Target, the apoprotein of a bacterial allophycocyanin beta-18 subunit: MQDKLTSVAKNCDLTGSSLNREVVETLKEFLADGEKRVQVAGVIGSNAAEIVKTAVSLLFQEYPELVSPGGNAYTTRRYNMYVRDMNYFLRYCSYAIVAGDASVLDERLLAGLRDTFNSLGIPLGPTARSIQLMKNIVKEKLVTAGMTNITFVDEPFDYVVREISETEI

Starting design, an 84-residue minibinder: MDPKKMKKRLKELVKNPLFPGALPKYALVIVKGTVRGLERLEDYVDPDDEELVKEFKKMLRSTQELVEVLEEEIEEVEEEEAEQ

A model of the two together, with the target as the first chain:
């Protein structure tokens, strides 16, 4: 996907026009959002272990059968695969937050993640739920840190949930 | 950037066992690309609008300073890893 700056340059070339004040103000807002996105990613990075630990606990409260005998996460090995995969998804979402547009990174990278994920044999429903839980925990930590106007944080988590969870609607 | 090269680079970052330490390096790639895009767009600013030129240059400088911040953060992380 073309980035916003390339699109602006292309439009100027196509229309033969200079950048006007309105476009420059829009670029300022885009860049201010970029700085906030880096700050958000920093908060996620500093709290990654706690975010995953909390999300794992909540996931298994909602899906106790996964950690019961015969459940998909019953053994220590399978449990650790859930923790590992949640760390991968949190990392992916953090990178997408910094990029400012998950679709720039999307069809080839997410397809690669889906292929890797399917080969690991973890159920898609609980996986989608774990990503939603991590989103909620991230937002709580950002609010606690005093940040506002953070709805853009939803985008990468919601995008990944849609892409891996073809049966969730 | 070449989508195949970007995908390979991001897969390498995702698989990095030092997961939190890779995030600043990824952010640096994105912000450096943003600086290059703004430098390209500077040519499209009407030179006769002196206030707009000044505003655009401020915007470019602010983004360049973000690159410097990220480079310092990465250097600090690498120094801490070398000490361990």

The site is mostly helical. From binder helix 2, L38 and L41 cover target L5, V8, A9 and L31, while Y44 hydrogen-bonds to target D13 and L19. Binder helix 3 lays L52, F56 and M59 along the target stretch from L19 to L31. Elsewhere, binder F19 and L23 meet target R91 and Y95, respectively. All structures and outcomes here are computed, and none comes from an experiment.

Each variant carries a substitution in the binder and is compared with the working design, the best one so far.

Scored the D46→T variant; predicted verdict: inconsequential. This loop residue only grazes target S18 and L19 as either aspartate or threonine, so its charge seems to matter little. Binder L18 picks up a contact with target G45, but the starting design stays.

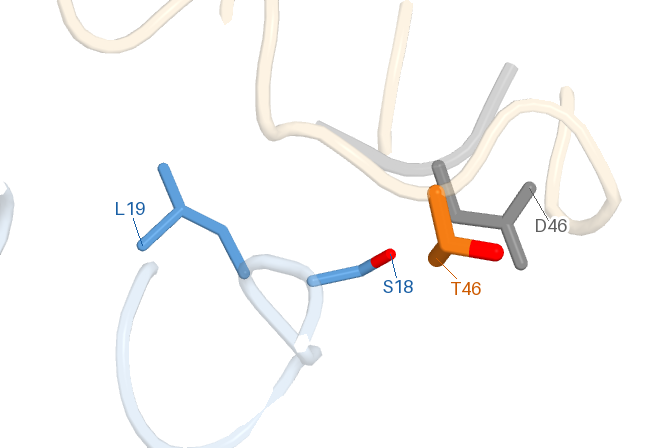
D46→T, with the old side chain in gray, the new one in orange, and target S18 and L19 in blue. Here and below, any dashes link polar atoms that lie close in one sampled model; a bond that most other predictions lack is treated as absent in the text.

Carrying L52→D, the binder is expected to attach less firmly. The helix 3 leucine rests against target N20, R21 and V24, and with aspartate no reliable pose emerges. Replacing a nonpolar side chain with a short, charged one probably costs the packing against V24. L52 stays.

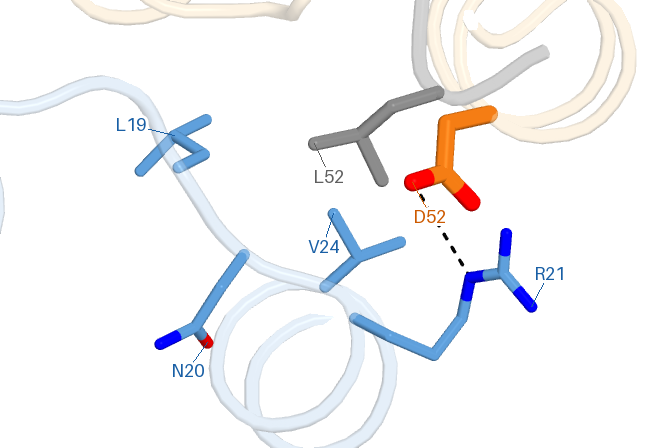
L52→D beside target L19, N20, R21 and V24.

Checked L23→F in silico; looks like a wash. The helix 2 leucine lies against target Y95, and phenylalanine keeps that contact while reaching target V98. There appears to be room for a ring but no reward for it, so it is not kept.

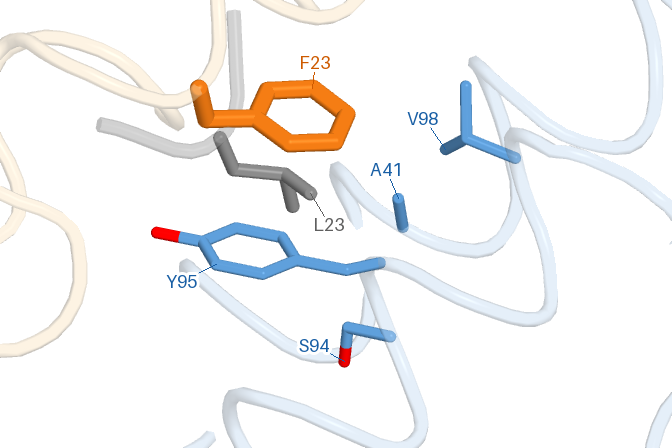
L23→F among target A41, S94, Y95 and V98.

K7→V and its predicted consequence for complex formation: no difference. Neither side chain holds a steady target contact from this helix 1 position. Binder M1 now meets target E35 and binder P20 meets target R91, without evident benefit. K7 stays.

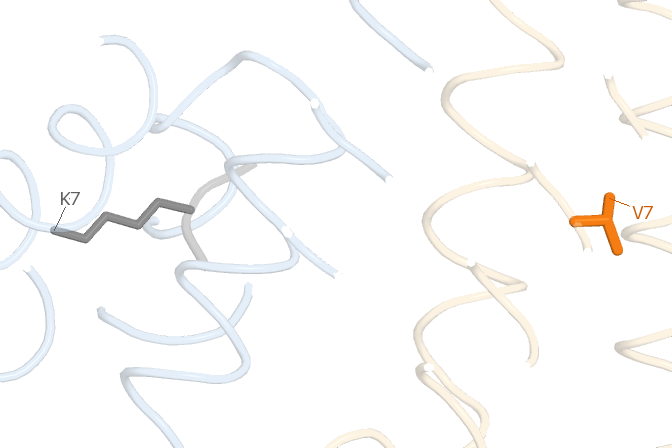
K7→V, with the old binder laid onto the new pose and no target residue near enough to draw.

The binder bearing T63→H performs like the working design in the prediction. On helix 3, threonine only brushes target L31, whereas histidine packs against target L31 and E35 and hydrogen-bonds to E35. Binder R9 also gains target G42 and V43, but binder F56 loses target L19 and binder M59 loses target L27. The gains and losses may cancel, and T63 stays.

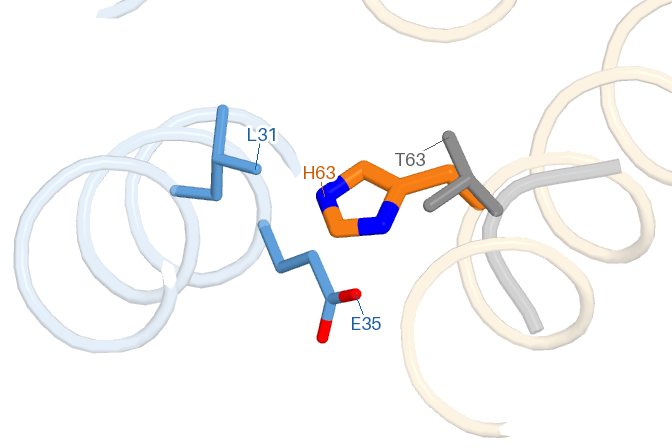
T63→H next to target L31 and E35.

Scored the L41→A variant; predicted verdict: detrimental. From helix 2, leucine fits against target L5, V8 and A9, while the alanine variant cannot be placed with confidence. A methyl group is probably too small to cover this hydrophobic patch. L41 is retained.

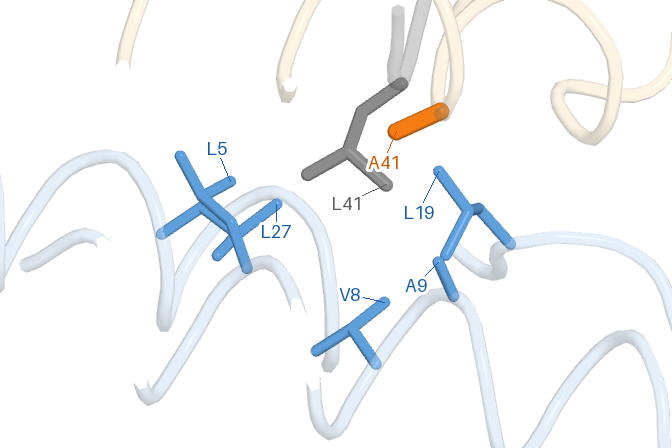
L41→A facing target L5, V8, A9, L19 and L27.

Carrying L38→W, the binder is predicted to hold the target less firmly. This helix 2 leucine contacts target L5 and L31, and tryptophan leaves the pose uncertain. Both residues are hydrophobic, so the bulk and shape of the indole are the likely problem. L38 stays.

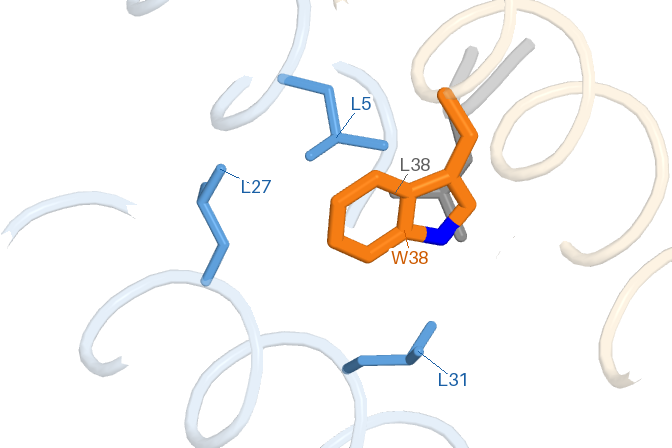
L38→W beside target L5, L27 and L31.

Checked P3→L in silico; looks like an even trade. Neither residue at this early helix 1 position engages the target steadily. A new contact between binder T34 and target M1 brings no apparent advantage, and the substitution is set aside.

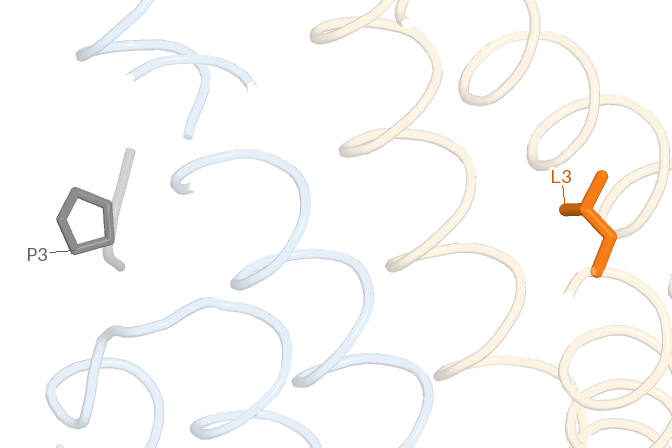
P3→L, with the old binder superposed on the new pose and no target residue within drawing range.

For F56→W, the computed consequence for complex formation is a loss. The helix 3 phenylalanine sits against target L19, and the tryptophan variant has no dependable pose. As at binder position 38, the larger ring system may not fit. F56 stays.

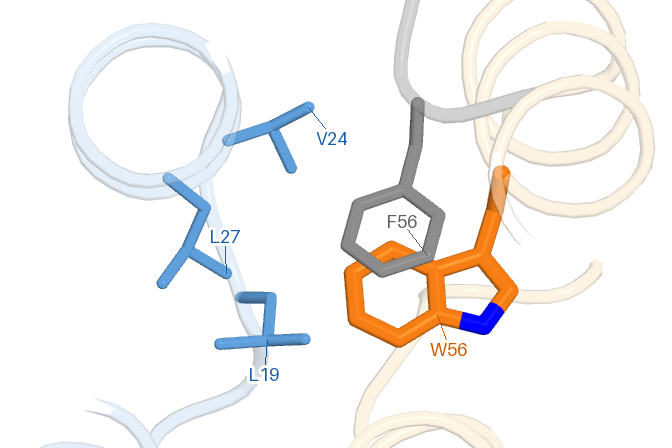
F56→W near target L19, V24 and L27.

The binder bearing D49→T is predicted to match the working design. The loop aspartate forms a salt bridge with target R21, while threonine makes no lasting contact. That bridge seems dispensable, perhaps because binder E55 also pairs with target R21. The working design is unchanged.

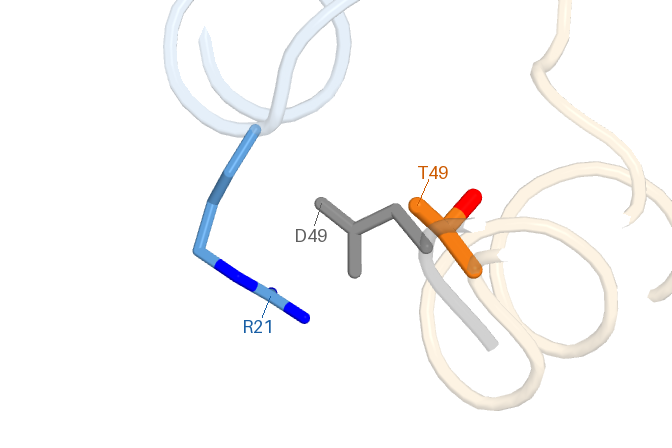
D49→T with target R21.

Scored the L52→Y variant; computed verdict: detrimental. Leucine's packing against target N20, R21 and V24 again gives way to an uncertain pose. With both a small acid and a large aromatic faring worse, this helix 3 position seems to need a medium-sized nonpolar side chain. The starting design remains the working design.

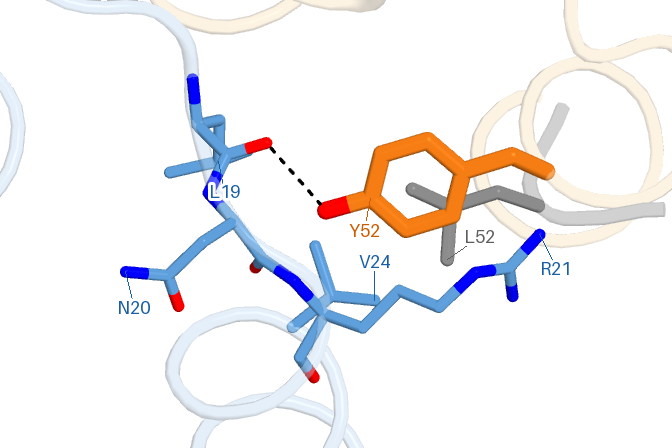
L52→Y beside target L19, N20, R21 and V24.

Carrying M6→Q, the binder is predicted to attach far more firmly. The helix 1 methionine has no steady target contact, and glutamine only skims target Q2. The pose shifts, however: binder V14 now packs against target V104 and R108, and binder P17 against target Y88. The gain plausibly comes from this new seating, though glutamine's own contacts do not explain the shift. This variant becomes the working design.

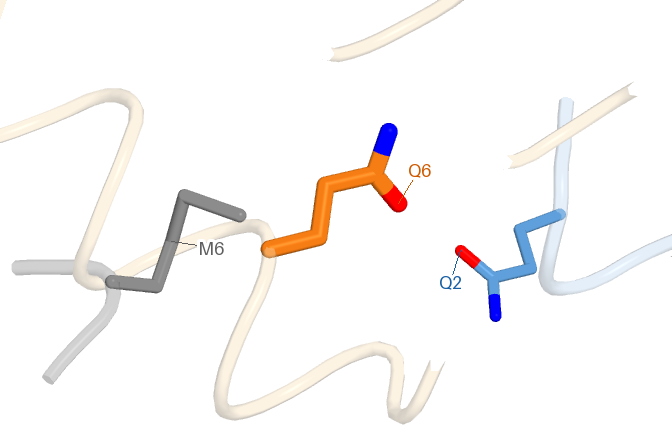
M6→Q near target Q2, with the old binder laid onto the new pose.

Checked P20→K in silico; looks like a major downgrade. Neither residue in this loop position contacts the target steadily, yet binder V14 loses target Y95, V104 and R108. Proline restricts the backbone and may hold the loop in a shape that seats V14. The added positive charge could also contribute. P20 stays.

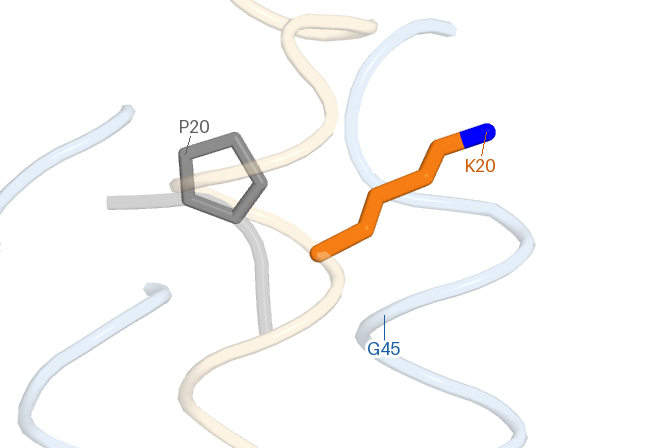
P20→K with target G45.

A22→E and its modelled effect on complex formation: a loss. Both side chains make only glancing contact with target R91 and Y95 from helix 2, and glutamate forms no salt bridge with the arginine. Binder L18, L23 and I30 lose their contacts with target N87, R91 and A99, respectively, suggesting that the longer, charged residue unsettles nearby packing. A22 is retained.

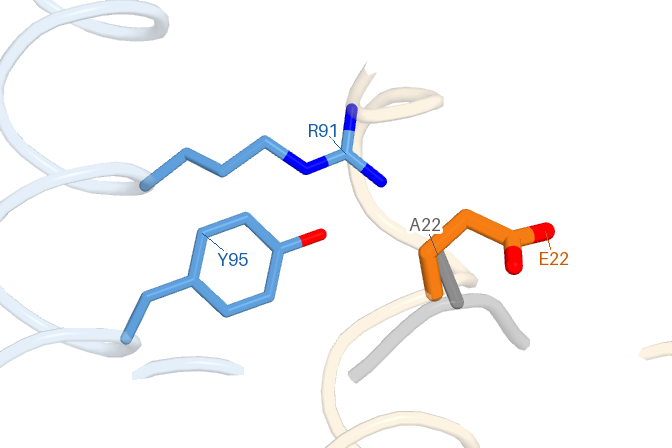
A22→E next to target R91 and Y95.

The binder bearing A27→I underperforms the working design in the prediction. The helix 2 alanine touches target V38, and isoleucine adds target V98. Binder F19 gains packing against target R91, and binder L23 a backbone hydrogen bond to target Y95, but binder V14 comes off target Y95, V104 and R108. The branched side chain may wedge the binder out of its better seating. A27 stays.

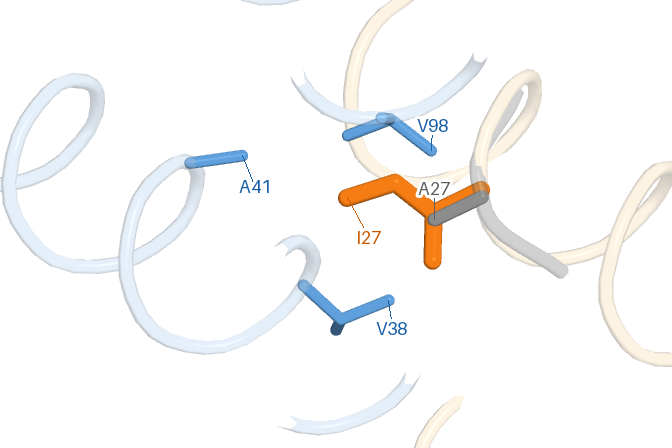
A27→I among target V38, A41 and V98.

Scored the L18→F variant; predicted verdict: detrimental. The loop leucine lies against target N87, Y88 and R91. Phenylalanine gives up Y88, reaches target G45, A48 and L90, and adds a backbone hydrogen bond to R91. Binder Q6, R9 and L10 also gain target E35, Q39 and V38, respectively. Binder V14 again loses target Y95, V104 and R108, which seems to outweigh the additions. L18 stays.

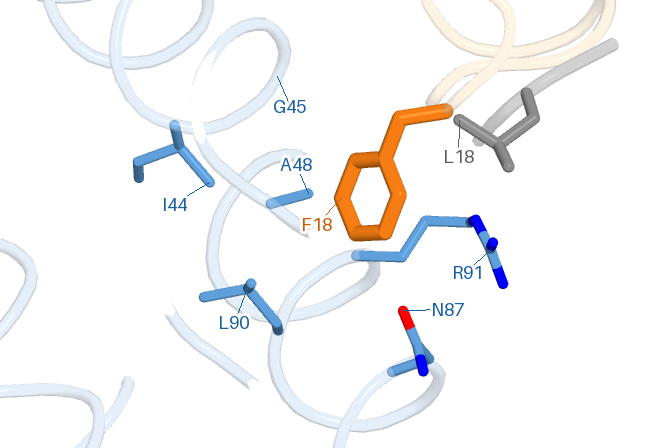
L18→F among target I44, G45, A48, N87, L90 and R91, with the old binder laid onto the new pose.

Carrying F19→Y, the binder is expected to attach more firmly. In the working design, this loop phenylalanine only brushes target R91, whereas tyrosine makes a backbone hydrogen bond to it. Binder L23 loses its contact with target R91, and binder D49 its salt bridge with target R21. The new bond may anchor the loop, though the contacts do not show what the added hydroxyl does. The substitution is kept.

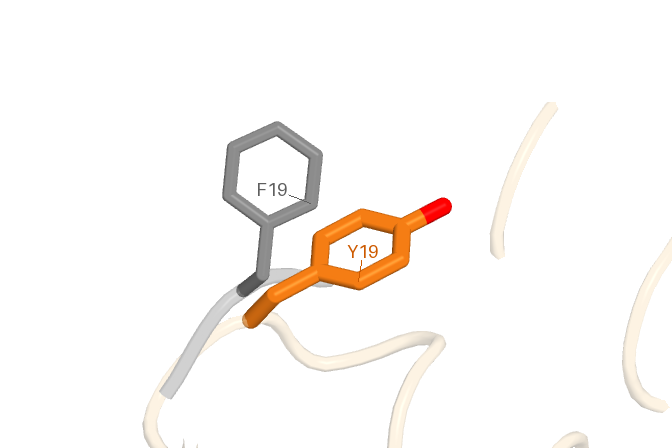
F19→Y, with no target residue close enough to draw.

The best design overall is M6→Q/F19→Y, predicted to be far better than the start and modelled with a confident interface: MDPKKQKKRLKELVKNPLYPGALPKYALVIVKGTVRGLERLEDYVDPDDEELVKEFKKMLRSTQELVEVLEEEIEEVEEEEAEQ

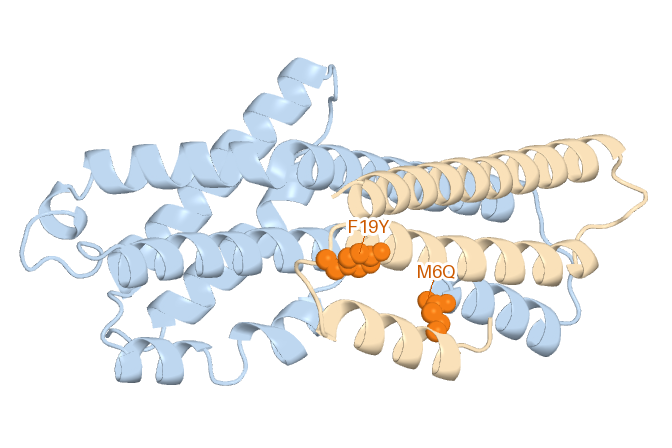
The whole final complex, with the target in pale blue, the binder in pale orange, and the M6→Q/F19→Y side chains as orange spheres.

Against this target, the predictions favor closely fitted hydrophobic side chains over the surface from target L5 to L31: leucine at binder positions 38, 41 and 52, and phenylalanine at 56. Binder Y44, E55 and M59 add hydrogen bonds, salt bridges and packing there, though no variant tests them.

They also favor a pose that seats binder V14 against target Y95, V104 and R108, with the following loop against target Y88 and R91. The preferred binder residues for this arrangement are glutamine at 6, leucine at 18, tyrosine at 19, proline at 20 and alanine at 22 and 27. Position 23 accepts leucine or phenylalanine in the starting design.

The predictions argue against tryptophan at binder position 38 or 56, alanine at 41, aspartate or tyrosine at 52, lysine at 20 and glutamate at 22. They likewise disfavor extra bulk at 18 or 27, where new contacts come together with the loss of binder V14's packing.